# Side-chain swaps in a minibinder against thioredoxin domain-containing protein 17

The target was thioredoxin domain-containing protein 17 from Aphidomorpha.

Target sequence: MVHSHRTKNYDEFMALMKTLEESKQKTFVVFTGTPNESGESWCSDCVIADPVIKKQIEHNEEHLKDTNIVYAQVGTREEWKNNNDNPFKLDKKIRLQFLPTLLRWGTLHKLQVEECLKPDLLNMIFEDTEDDS

Starting binder: QSFKELKKEARKMTKKELKKLGRQYAGKPIDKFFDPKRKSLSRKEKDAVVFNLFNYERNGGKKLRFFLQ

This is the structural model for those sequences.
């Protein structure tokens, strides 16, 4: 079963990730813009990628058994655009540059923007069931 | 050769061998994407080299990322 999580800011995200690291389960993070009060996203690339990512998670369900997927909101347009003080950009373990970004937490594997639309790339990052040893 | 298989082989490679692999896979030198101050790569960094080469190939050769910067 895939376990989905949602976080609204950096502090919430870091607290969750600390907990998930203890489980030793695979964790993927999808970074997106924070929707407005009406639920509308300012990040058009994120909106396009969301259904593609979710479809590929369903297609990889057997490889993703007991896996966490964290949907992390990183800020409104104003908190993200031209704002080098955004904590997700500053964090050296994340070094977030583009939205959307899908990464496997604890690794250097990530997909950015248009890469998140490519089923072959999504399959590659999701199908890696071999634990680091 | 699959991603998983190449990842296992790359873990046994030196930095020099990984640069050779990258040239073969990308069809061009990739030396500038490695930190010249680093004498060796960790397992995670070697895994990332393979991941980024596959990403480059499957993304139509459009973007080759530097995992150390």
């Amino acid at each position: 079963m895939v376990h989905s999580h949602r976080t609204k800011n950096y502090d919430e995200f870091m607290a969750l990730m600390k907990t998930l690291e203890e489980s030793k389960q695979k964790t993927f993070v999808v970074f997106t813009g924070t929707p407005n009060e009406s639920g509308e996203s300012w990040c058009s690339d994120c909106v396009i990628a969301d259904p593609v990512i979710k479809k590929q998670i369903e297609h990889n369900e057997e490889h993703l058994k007991d896996t966490n997927i964290v949907y992390a909101q990183v800020g409104t347009r104003e908190e993200w655009k031209n704002n080098n003080d955004n904590p997700f950009k500053l964090d050296k373990k994340i070094r977030l540059q583009f939205l959307p970004t899908l990464l496997r937490w604890g690794t250097l594997h990530k997909l950015q923007v248009e890469e998140c639309l490519k089923p072959d790339l999504l399959n590659m990052i999701f199908e890696d069931t071999e634990d680091d040893s | 050769q699959s991603f998983k298989e190449l990842k296992k082989e790359a873990r046994k490679m030196t930095k020099k061998e990984l640069k050779k692999l990258g040239r073969q896979y990308a069809g061009k030198p990739i030396d500038k994407f490695f930190d010249p101050k680093r004498k060796s790569l960790s397992r995670k960094e070697k895994d990332a080299v393979v991941f980024n080469l596959f990403n480059y190939e499957r993304n139509g050769g459009k973007k080759l990322r530097f995992f150390l910067q």

Every complex here was modelled, and every binding outcome was predicted rather than measured.

## Helix 4 and its flanking contacts

Trial 1 made the binder swaps R11H+F54A+F67Y. Arg11 had grazed target Glu130, Phe54 in helix 4 had rested on target Met124, and Phe67 in the tail had lain against target Leu108. The variant was expected to be a weaker binder than the starting design. It could not be placed reliably on the target, so its contacts were unknown. Trimming Phe54 to a methyl group may have removed useful hydrophobic cover from the methionine.

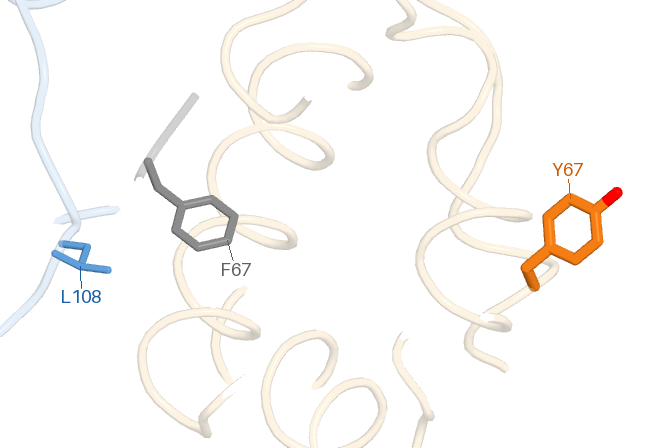
F67Y near target Leu108, with the variant laid onto the earlier pose, the old side chain gray, the new one orange and the target blue. The close-ups each come from a single predicted structure, whose polar contacts are dashed; the discussion ignores those that don't recur across predictions.

Trial 2 tried K7R+N55F. Binder Lys7 had formed a salt bridge with target Asp128, while binder Asn55 had hydrogen-bonded to target Glu115 and touched target Leu121. A weaker binder was expected, and no dependable pose emerged. A phenyl ring may have been too large for the space that asparagine occupied.

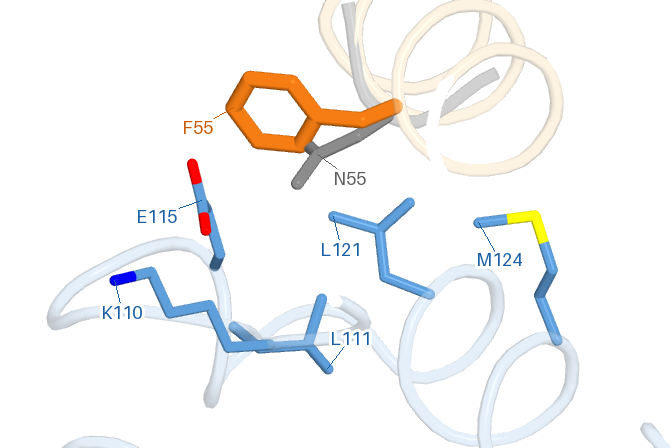
N55F among target Lys110, Leu111, Glu115, Leu121 and Met124.

Trial 3, N55F+R58K, changed two binder residues that had both leaned on target Leu121. This design was also expected to bind more weakly, and its placement was uncertain. Two losses sharing N55F made bulk at that position a likelier cause, although the swap was never tested alone.

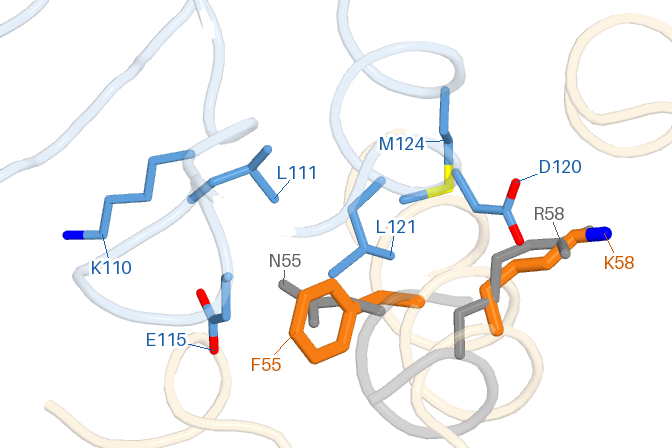
N55F+R58K with target Lys110, Leu111, Glu115, Asp120, Leu121 and Met124.

In trial 4, K4R+E45K, binder Lys4 had only brushed target Thr129 and Glu130, and binder Glu45 had just reached target Leu108. The prediction was for a weaker binder, with no settled pose. Such faint contacts did not explain the loss.

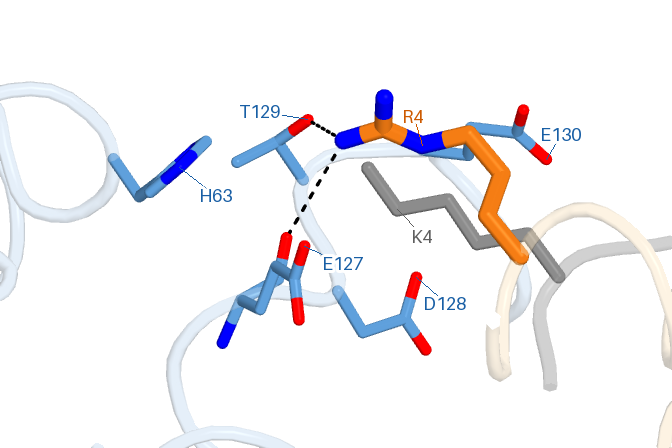
K4R with target His63, Glu127, Asp128, Thr129 and Glu130.

Trial 5 put N59L+R65V into the loop after helix 4. Binder Asn59 had hydrogen-bonded to target Lys118. Binder Arg65 had hydrogen-bonded to the target's Gln112 and Lys110 backbone, and paired with its Glu115. The result was expected to be a weaker binder. No trustworthy complex was obtained, but leucine and valine side chains cannot make those polar bonds, which plausibly mattered.

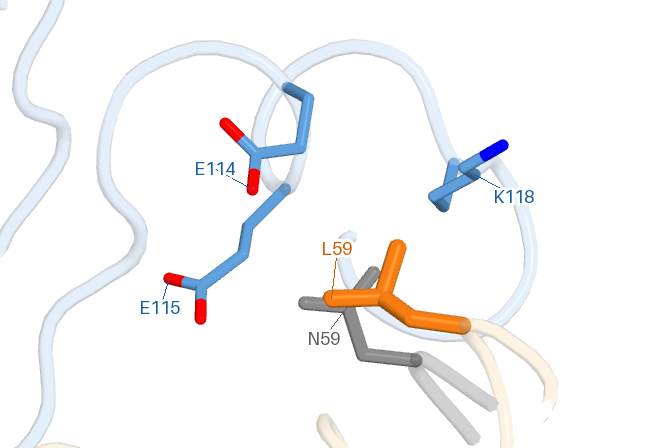
N59L beside target Glu114, Glu115 and Lys118.

Trial 6 combined R43N+E45R+F51M. Binder Arg43 and Glu45 had skimmed target Ser133 and Leu108, respectively, whereas binder Phe51 had nestled among the target's His109, Leu111, Met124 and Ile125. Weaker binding was expected, and the pose was unresolved. Flexible methionine may have filled this largely hydrophobic patch less well than a flat ring, though the charge changes could also have contributed.

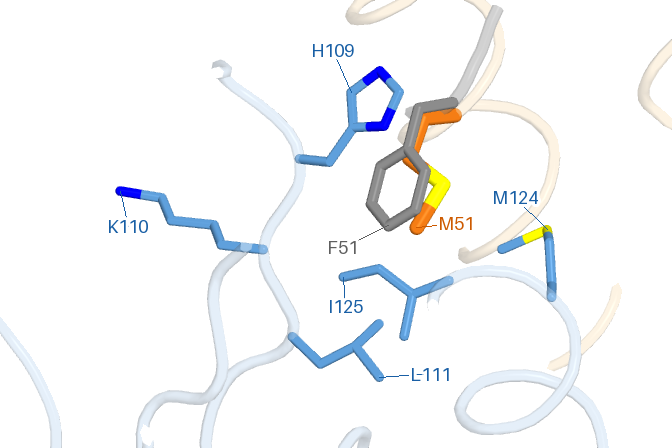
F51M among target His109, Lys110, Leu111, Met124 and Ile125.

Trial 7 was K7R+A48R+R65Q. On the binder, Lys7 had paired with target Asp128, Ala48 had sat against target Leu108, and Arg65 had engaged target Lys110, Gln112 and Glu115. The variant was expected to be a weaker binder and had no clear docking position. Crowding at position 48 or loss of the charge at 65 could have been responsible.

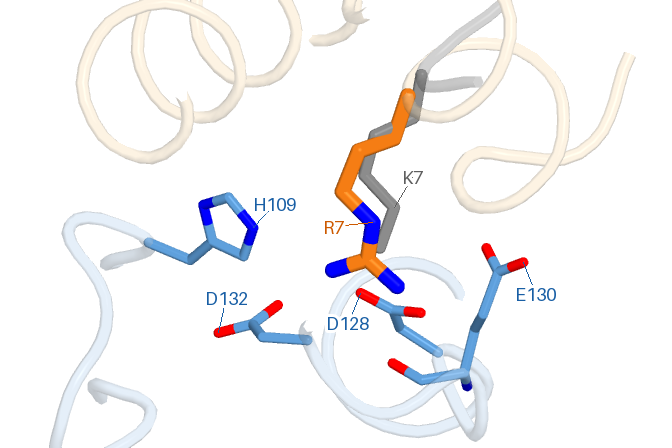
K7R, with the variant laid onto the earlier pose, near target His109, Asp128, Glu130 and Asp132.

Trial 8 introduced A48F+R58K where the binder had touched target Leu108 and Leu121, respectively. Again a weaker binder was expected, so the starting sequence remained the best design so far. There was no reliable pose to inspect. Both large replacements for binder Ala48 had fared poorly, suggesting limited room, but R58K had also appeared in an earlier loss.

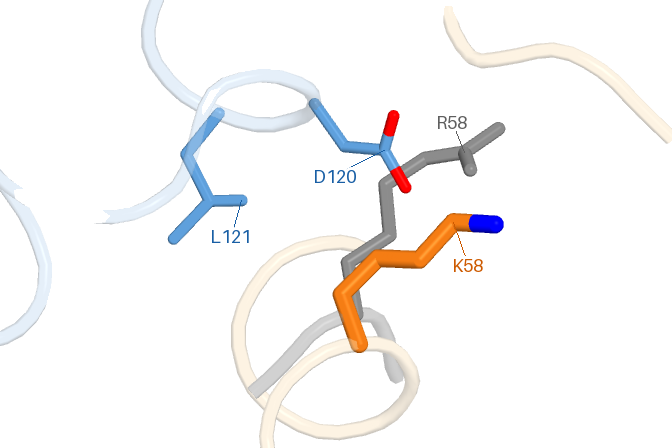
R58K next to target Asp120 and Leu121.

Trial 9 made P29L+F54I+N55V. Binder Pro29, in helix 3, had no lasting target contact. Binder Phe54 had covered target Met124, and binder Asn55 had met target Glu115 and Leu121. This variant was expected to be a stronger binder and became the best design so far.

Ile54 kept the methionine contact, Val55 packed against target Glu115 and Leu121, and Leu29 stayed off the interface. Elsewhere, binder Phe3 reached target His109 and binder Arg58 paired with target Asp120. Target Glu115 gained a hydrogen bond from binder Asn59 but lost its salt bridge to binder Arg65. Compact, branched hydrophobic side chains may have seated helix 4 better, consistent with the poor showing of Ala54 and Phe55, though no single swap could be credited.

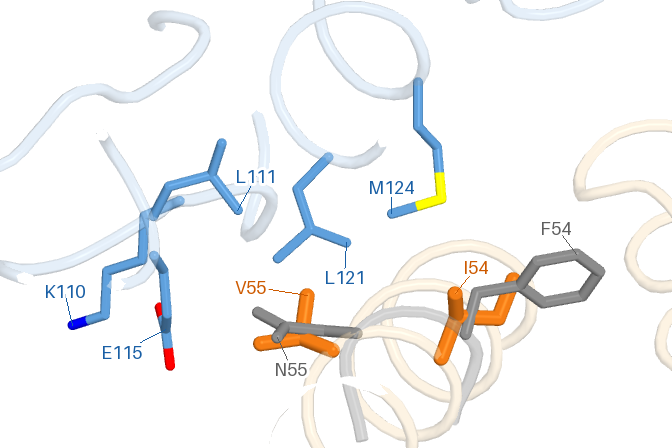
F54I+N55V against target Lys110, Leu111, Glu115, Leu121 and Met124.

## The binder's tail and the target's hydrophobic patch

Trial 10 added K15A+F67V. In the best design so far, neither Lys15 in helix 2 nor Phe67 held a steady contact with the target. The pair was expected to give a stronger binder and was carried forward. The new side chains made no steady contact either. Binder Asn59 moved its hydrogen bond from target Glu115 to Glu114 and settled against target Lys118, while binder Arg65 reached target Phe98. Any benefit was probably indirect.

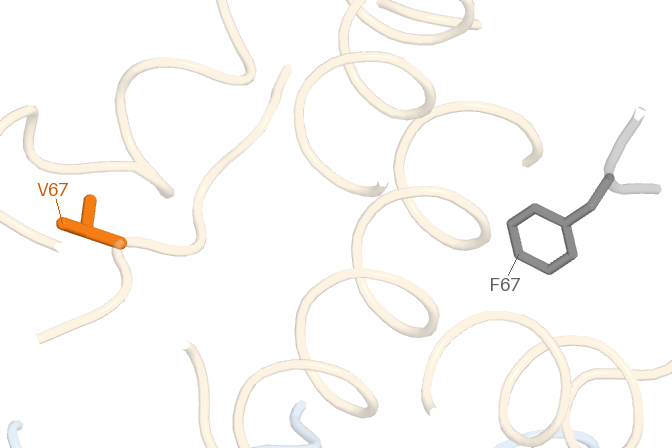
F67V, with the old binder laid onto the new pose and no target residue close enough to draw.

Trial 11 tested K8R+F51L. Binder Lys8 had no persistent partner by then, while binder Phe51 touched target His109, Lys110, Leu111, Met124 and Ile125. A much weaker binder was expected. Of that patch, Leu51 retained only His109. Binder Asn59 also lost target Glu114 and Lys118, although binder Arg11 gained a salt bridge to target Glu130. Leucine apparently could not span the surface that the ring had covered.

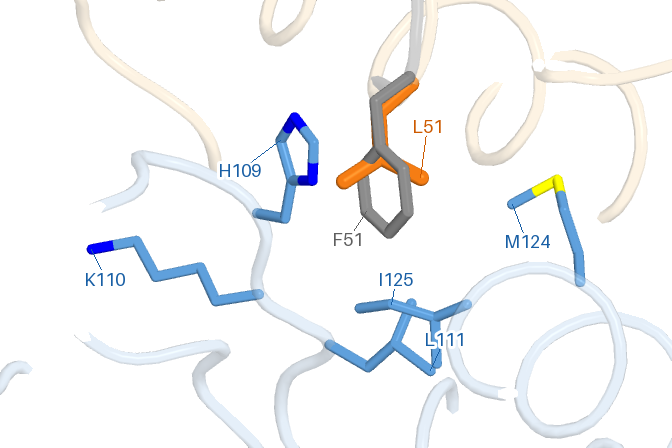
F51L with target His109, Lys110, Leu111, Met124 and Ile125.

Trial 12 was D35P+R65E. Binder Asp35 lay in a loop without steady target contact. Binder Arg65, as modelled at this stage, lay along the target's Phe98, Gln112 and Val113 and formed salt bridges with its Glu114 and Glu115. The variant was expected to be a stronger binder, and both swaps were kept.

Glu65 paired with target Lys110 and hydrogen-bonded to target Gln112. Binder Lys63 took over the salt bridge to target Glu115, binder Leu64 gained contact with target Gln112, and binder Gln69 left target Arg95. This stretch of the target offered both charges, so the reversal may have let the tail match them better. Pro35 made no steady contact but could have helped by stiffening its loop.

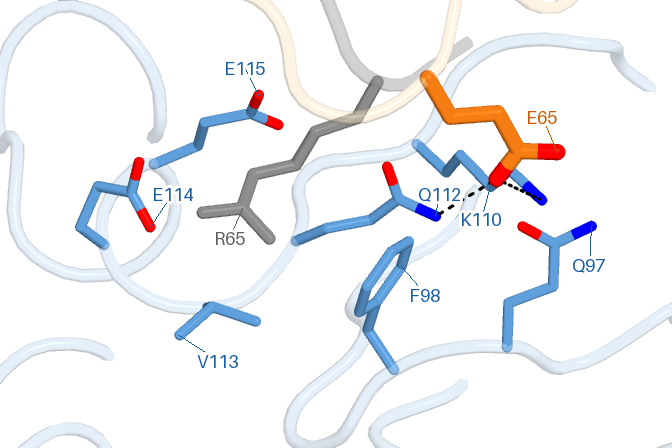
R65E with target Gln97, Phe98, Lys110, Gln112, Val113, Glu114 and Glu115.

Trial 13 applied L64G+L68K+Q69E. Binder Leu64 had rested on target Phe98, Gln112 and Val113, while binder Leu68 and Gln69 had only grazed target Leu108. This was expected to be a far weaker binder. Lys68 found target Phe98, but Gly64 and Glu69 held nothing steadily. Binder Glu65 lost its hydrogen bond to target Gln112, and binder Val67 lost a contact it had by then made with target Lys110. Glycine probably removed a hydrophobic anchor and loosened the tail.

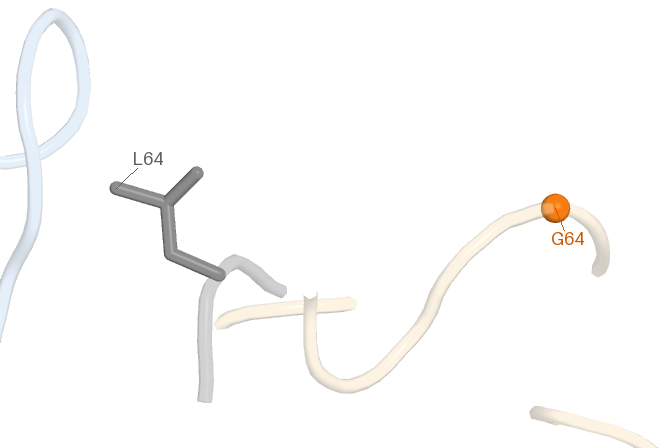
L64G, with the old binder laid onto the new pose and no target residue within drawing range.

In trial 14, R11M+F51I, binder Arg11 had lightly touched target Asp132 and Ser133, and binder Phe51 had filled the patch around target Leu111. The expectation was a much weaker binder, and no credible pose was found. As with methionine and leucine, the likely lesson was that hydrophobicity could not replace the ring's shape.

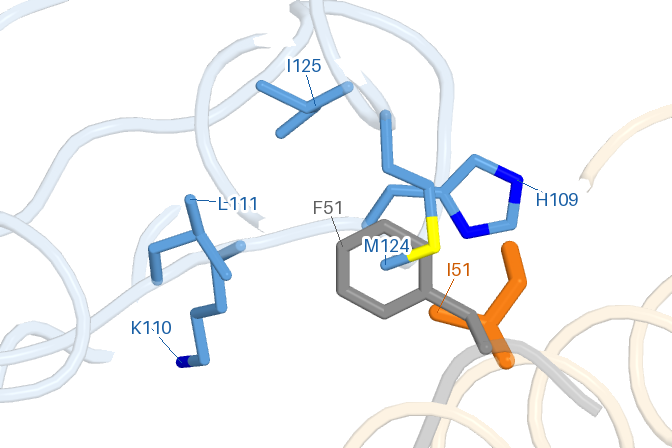
F51I, with the variant laid onto the earlier pose, among target His109, Lys110, Leu111, Met124 and Ile125.

Trial 15 made K44I+K63Y. Binder Lys44 had hydrogen-bonded to the backbone of target Gly106, and binder Lys63 had paired with target Glu115. The design was expected to bind more weakly. Ile44 had no stable contact, and Tyr63 scarcely reached target Glu114 and Glu115. Binder Leu64 lost target Gln112 and Val113, and binder Glu65 lost its hydrogen bond to that glutamine. The lysines' amino groups may have pinned the edges of the interface.

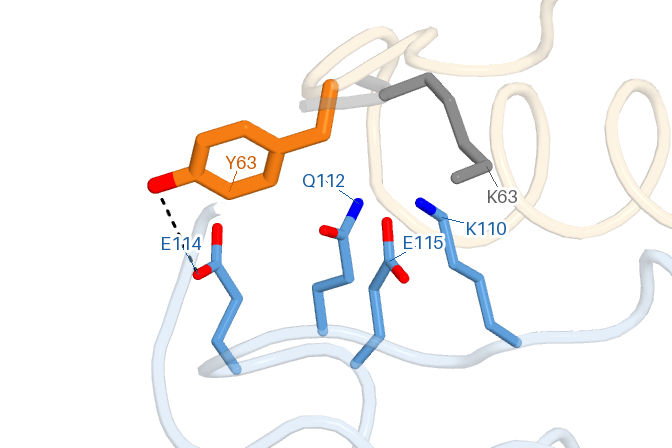
K63Y near target Lys110, Gln112, Glu114 and Glu115.

Trial 16, F51Q+L68E, replaced the binder's ring in the hydrophobic patch and a tail leucine that had brushed target Leu108. A far weaker binder was expected, with no dependable placement. A polar amide was probably a poor partner for target Leu111, Met124 and Ile125.

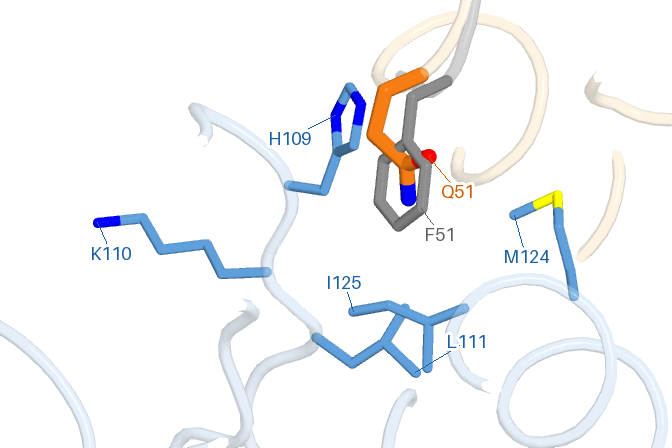
F51Q, with the variant laid onto the earlier pose, beside target His109, Lys110, Leu111, Met124 and Ile125.

## Helix 1 and the periphery

Trial 17 tried K7S+I54Q, still on the design from trial 12. Binder Lys7 had paired with target Asp128, and binder Ile54 had touched target Met124. The variant was expected to be a comparable binder and was not adopted. Ser7 lost the salt bridge, but Gln54 stayed on the methionine, joined by binder Arg58. Binder Leu64 gained a backbone hydrogen bond to target Glu115, while binder Phe3, Lys63 and Val67 each lost some packing. Either the changes offset each other, or these two positions were fairly tolerant.

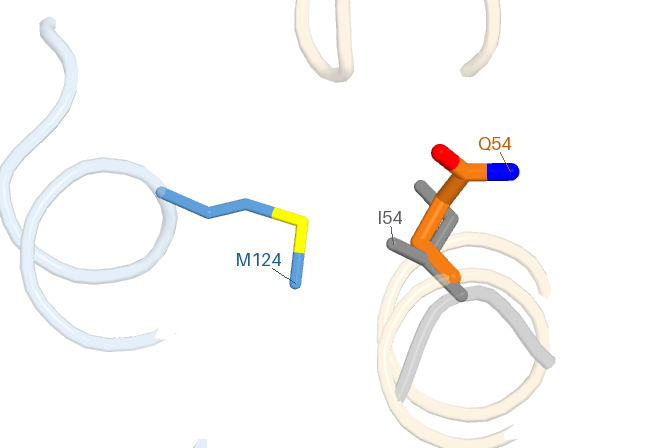
I54Q against target Met124.

Trial 18 combined F3Y+R43K. Binder Phe3 had lain against target His109, Met124 and Asp128, and binder Arg43 had hydrogen-bonded to the backbone of target Ser133. The outcome was expected to be a weaker binder. Tyr3 made hydrogen bonds to target His109 and Asp128 but no longer packed against the histidine, and Lys43 merely skimmed target Asp131. The new bonds may not have repaid the cost of removing water from the hydroxyl, or the lost arginine contact may have mattered more.

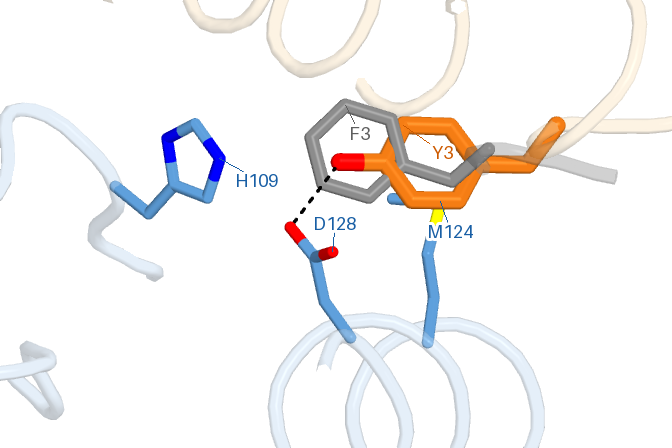
F3Y with target His109, Met124 and Asp128.

Trial 19 introduced K20E+F66L in the binder's helix 2 and tail, where neither old residue had a sustained target contact. The variant was expected to be a stronger binder and was kept. Neither new residue engaged the target steadily. Binder Leu64 gained a backbone hydrogen bond to target Glu115, and binder Val67 left target Lys110. The tail may have settled differently, but the contacts did not clearly explain the gain.

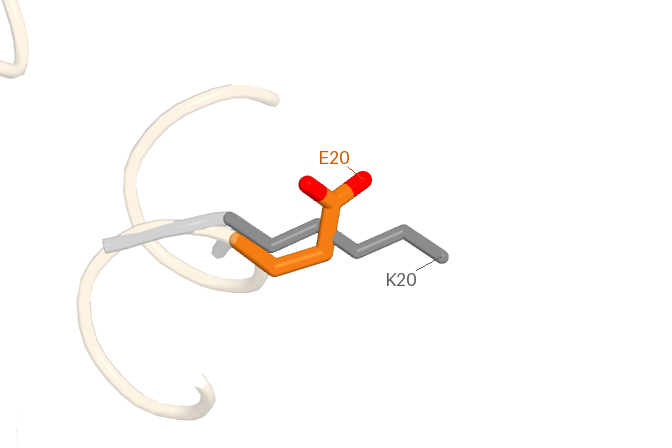
K20E, with no target residue near enough to show.

## The whole interface

The best design overall came from trial 19 and carried K15A+K20E+P29L+D35P+F54I+N55V+R65E+F66L+F67V. It was expected to be a much stronger binder than the starting design, and its interface was modelled with confidence.

Final binder: QSFKELKKEARKMTAKELKELGRQYAGKLIDKFFPPKRKSLSRKEKDAVVFNLIVYERNGGKKLELVLQ

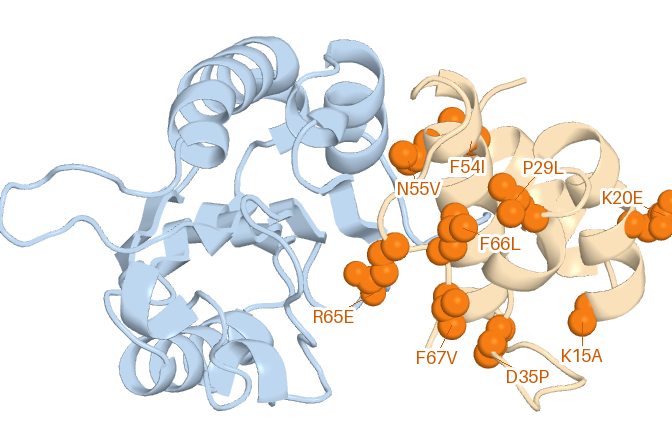
The final complex, with the target pale blue, the binder pale orange and the side chains that differ from the start as orange spheres.

Above all, the predictions favored keeping binder Phe51 against the target's His109, Lys110, Leu111, Met124 and Ile125. Every variant with methionine, leucine, isoleucine or glutamine there fared worse. Around that ring, they favored a small Ala48 against target Leu108, a compact Val55 against target Glu115 and Leu121, and Phe3 over target His109 and Met124. Binder position 54 seemed to need enough length to reach target Met124, which isoleucine and glutamine both supplied.

In the binder's tail, the predictions favored a hydrophobic Leu64 on target Phe98, Gln112 and Val113, flanked by complementary charges: Lys63 for target Glu115 and Glu65 for target Lys110. At the rim, the favored design kept Lys44 on the backbone of target Gly106 and Arg58 on target Leu121. Its Lys7, Arg11 and Arg43 paired with target Asp128 or Asp132, although Lys7 appeared replaceable.

Because every trial combined swaps, these preferences remained inferences. Within that limit, the predictions favored binders that avoided losing the ring at 51, adding bulk at 48 or 55, stripping the side chain from 54 or 64, or giving up the lysines at 44 and 63.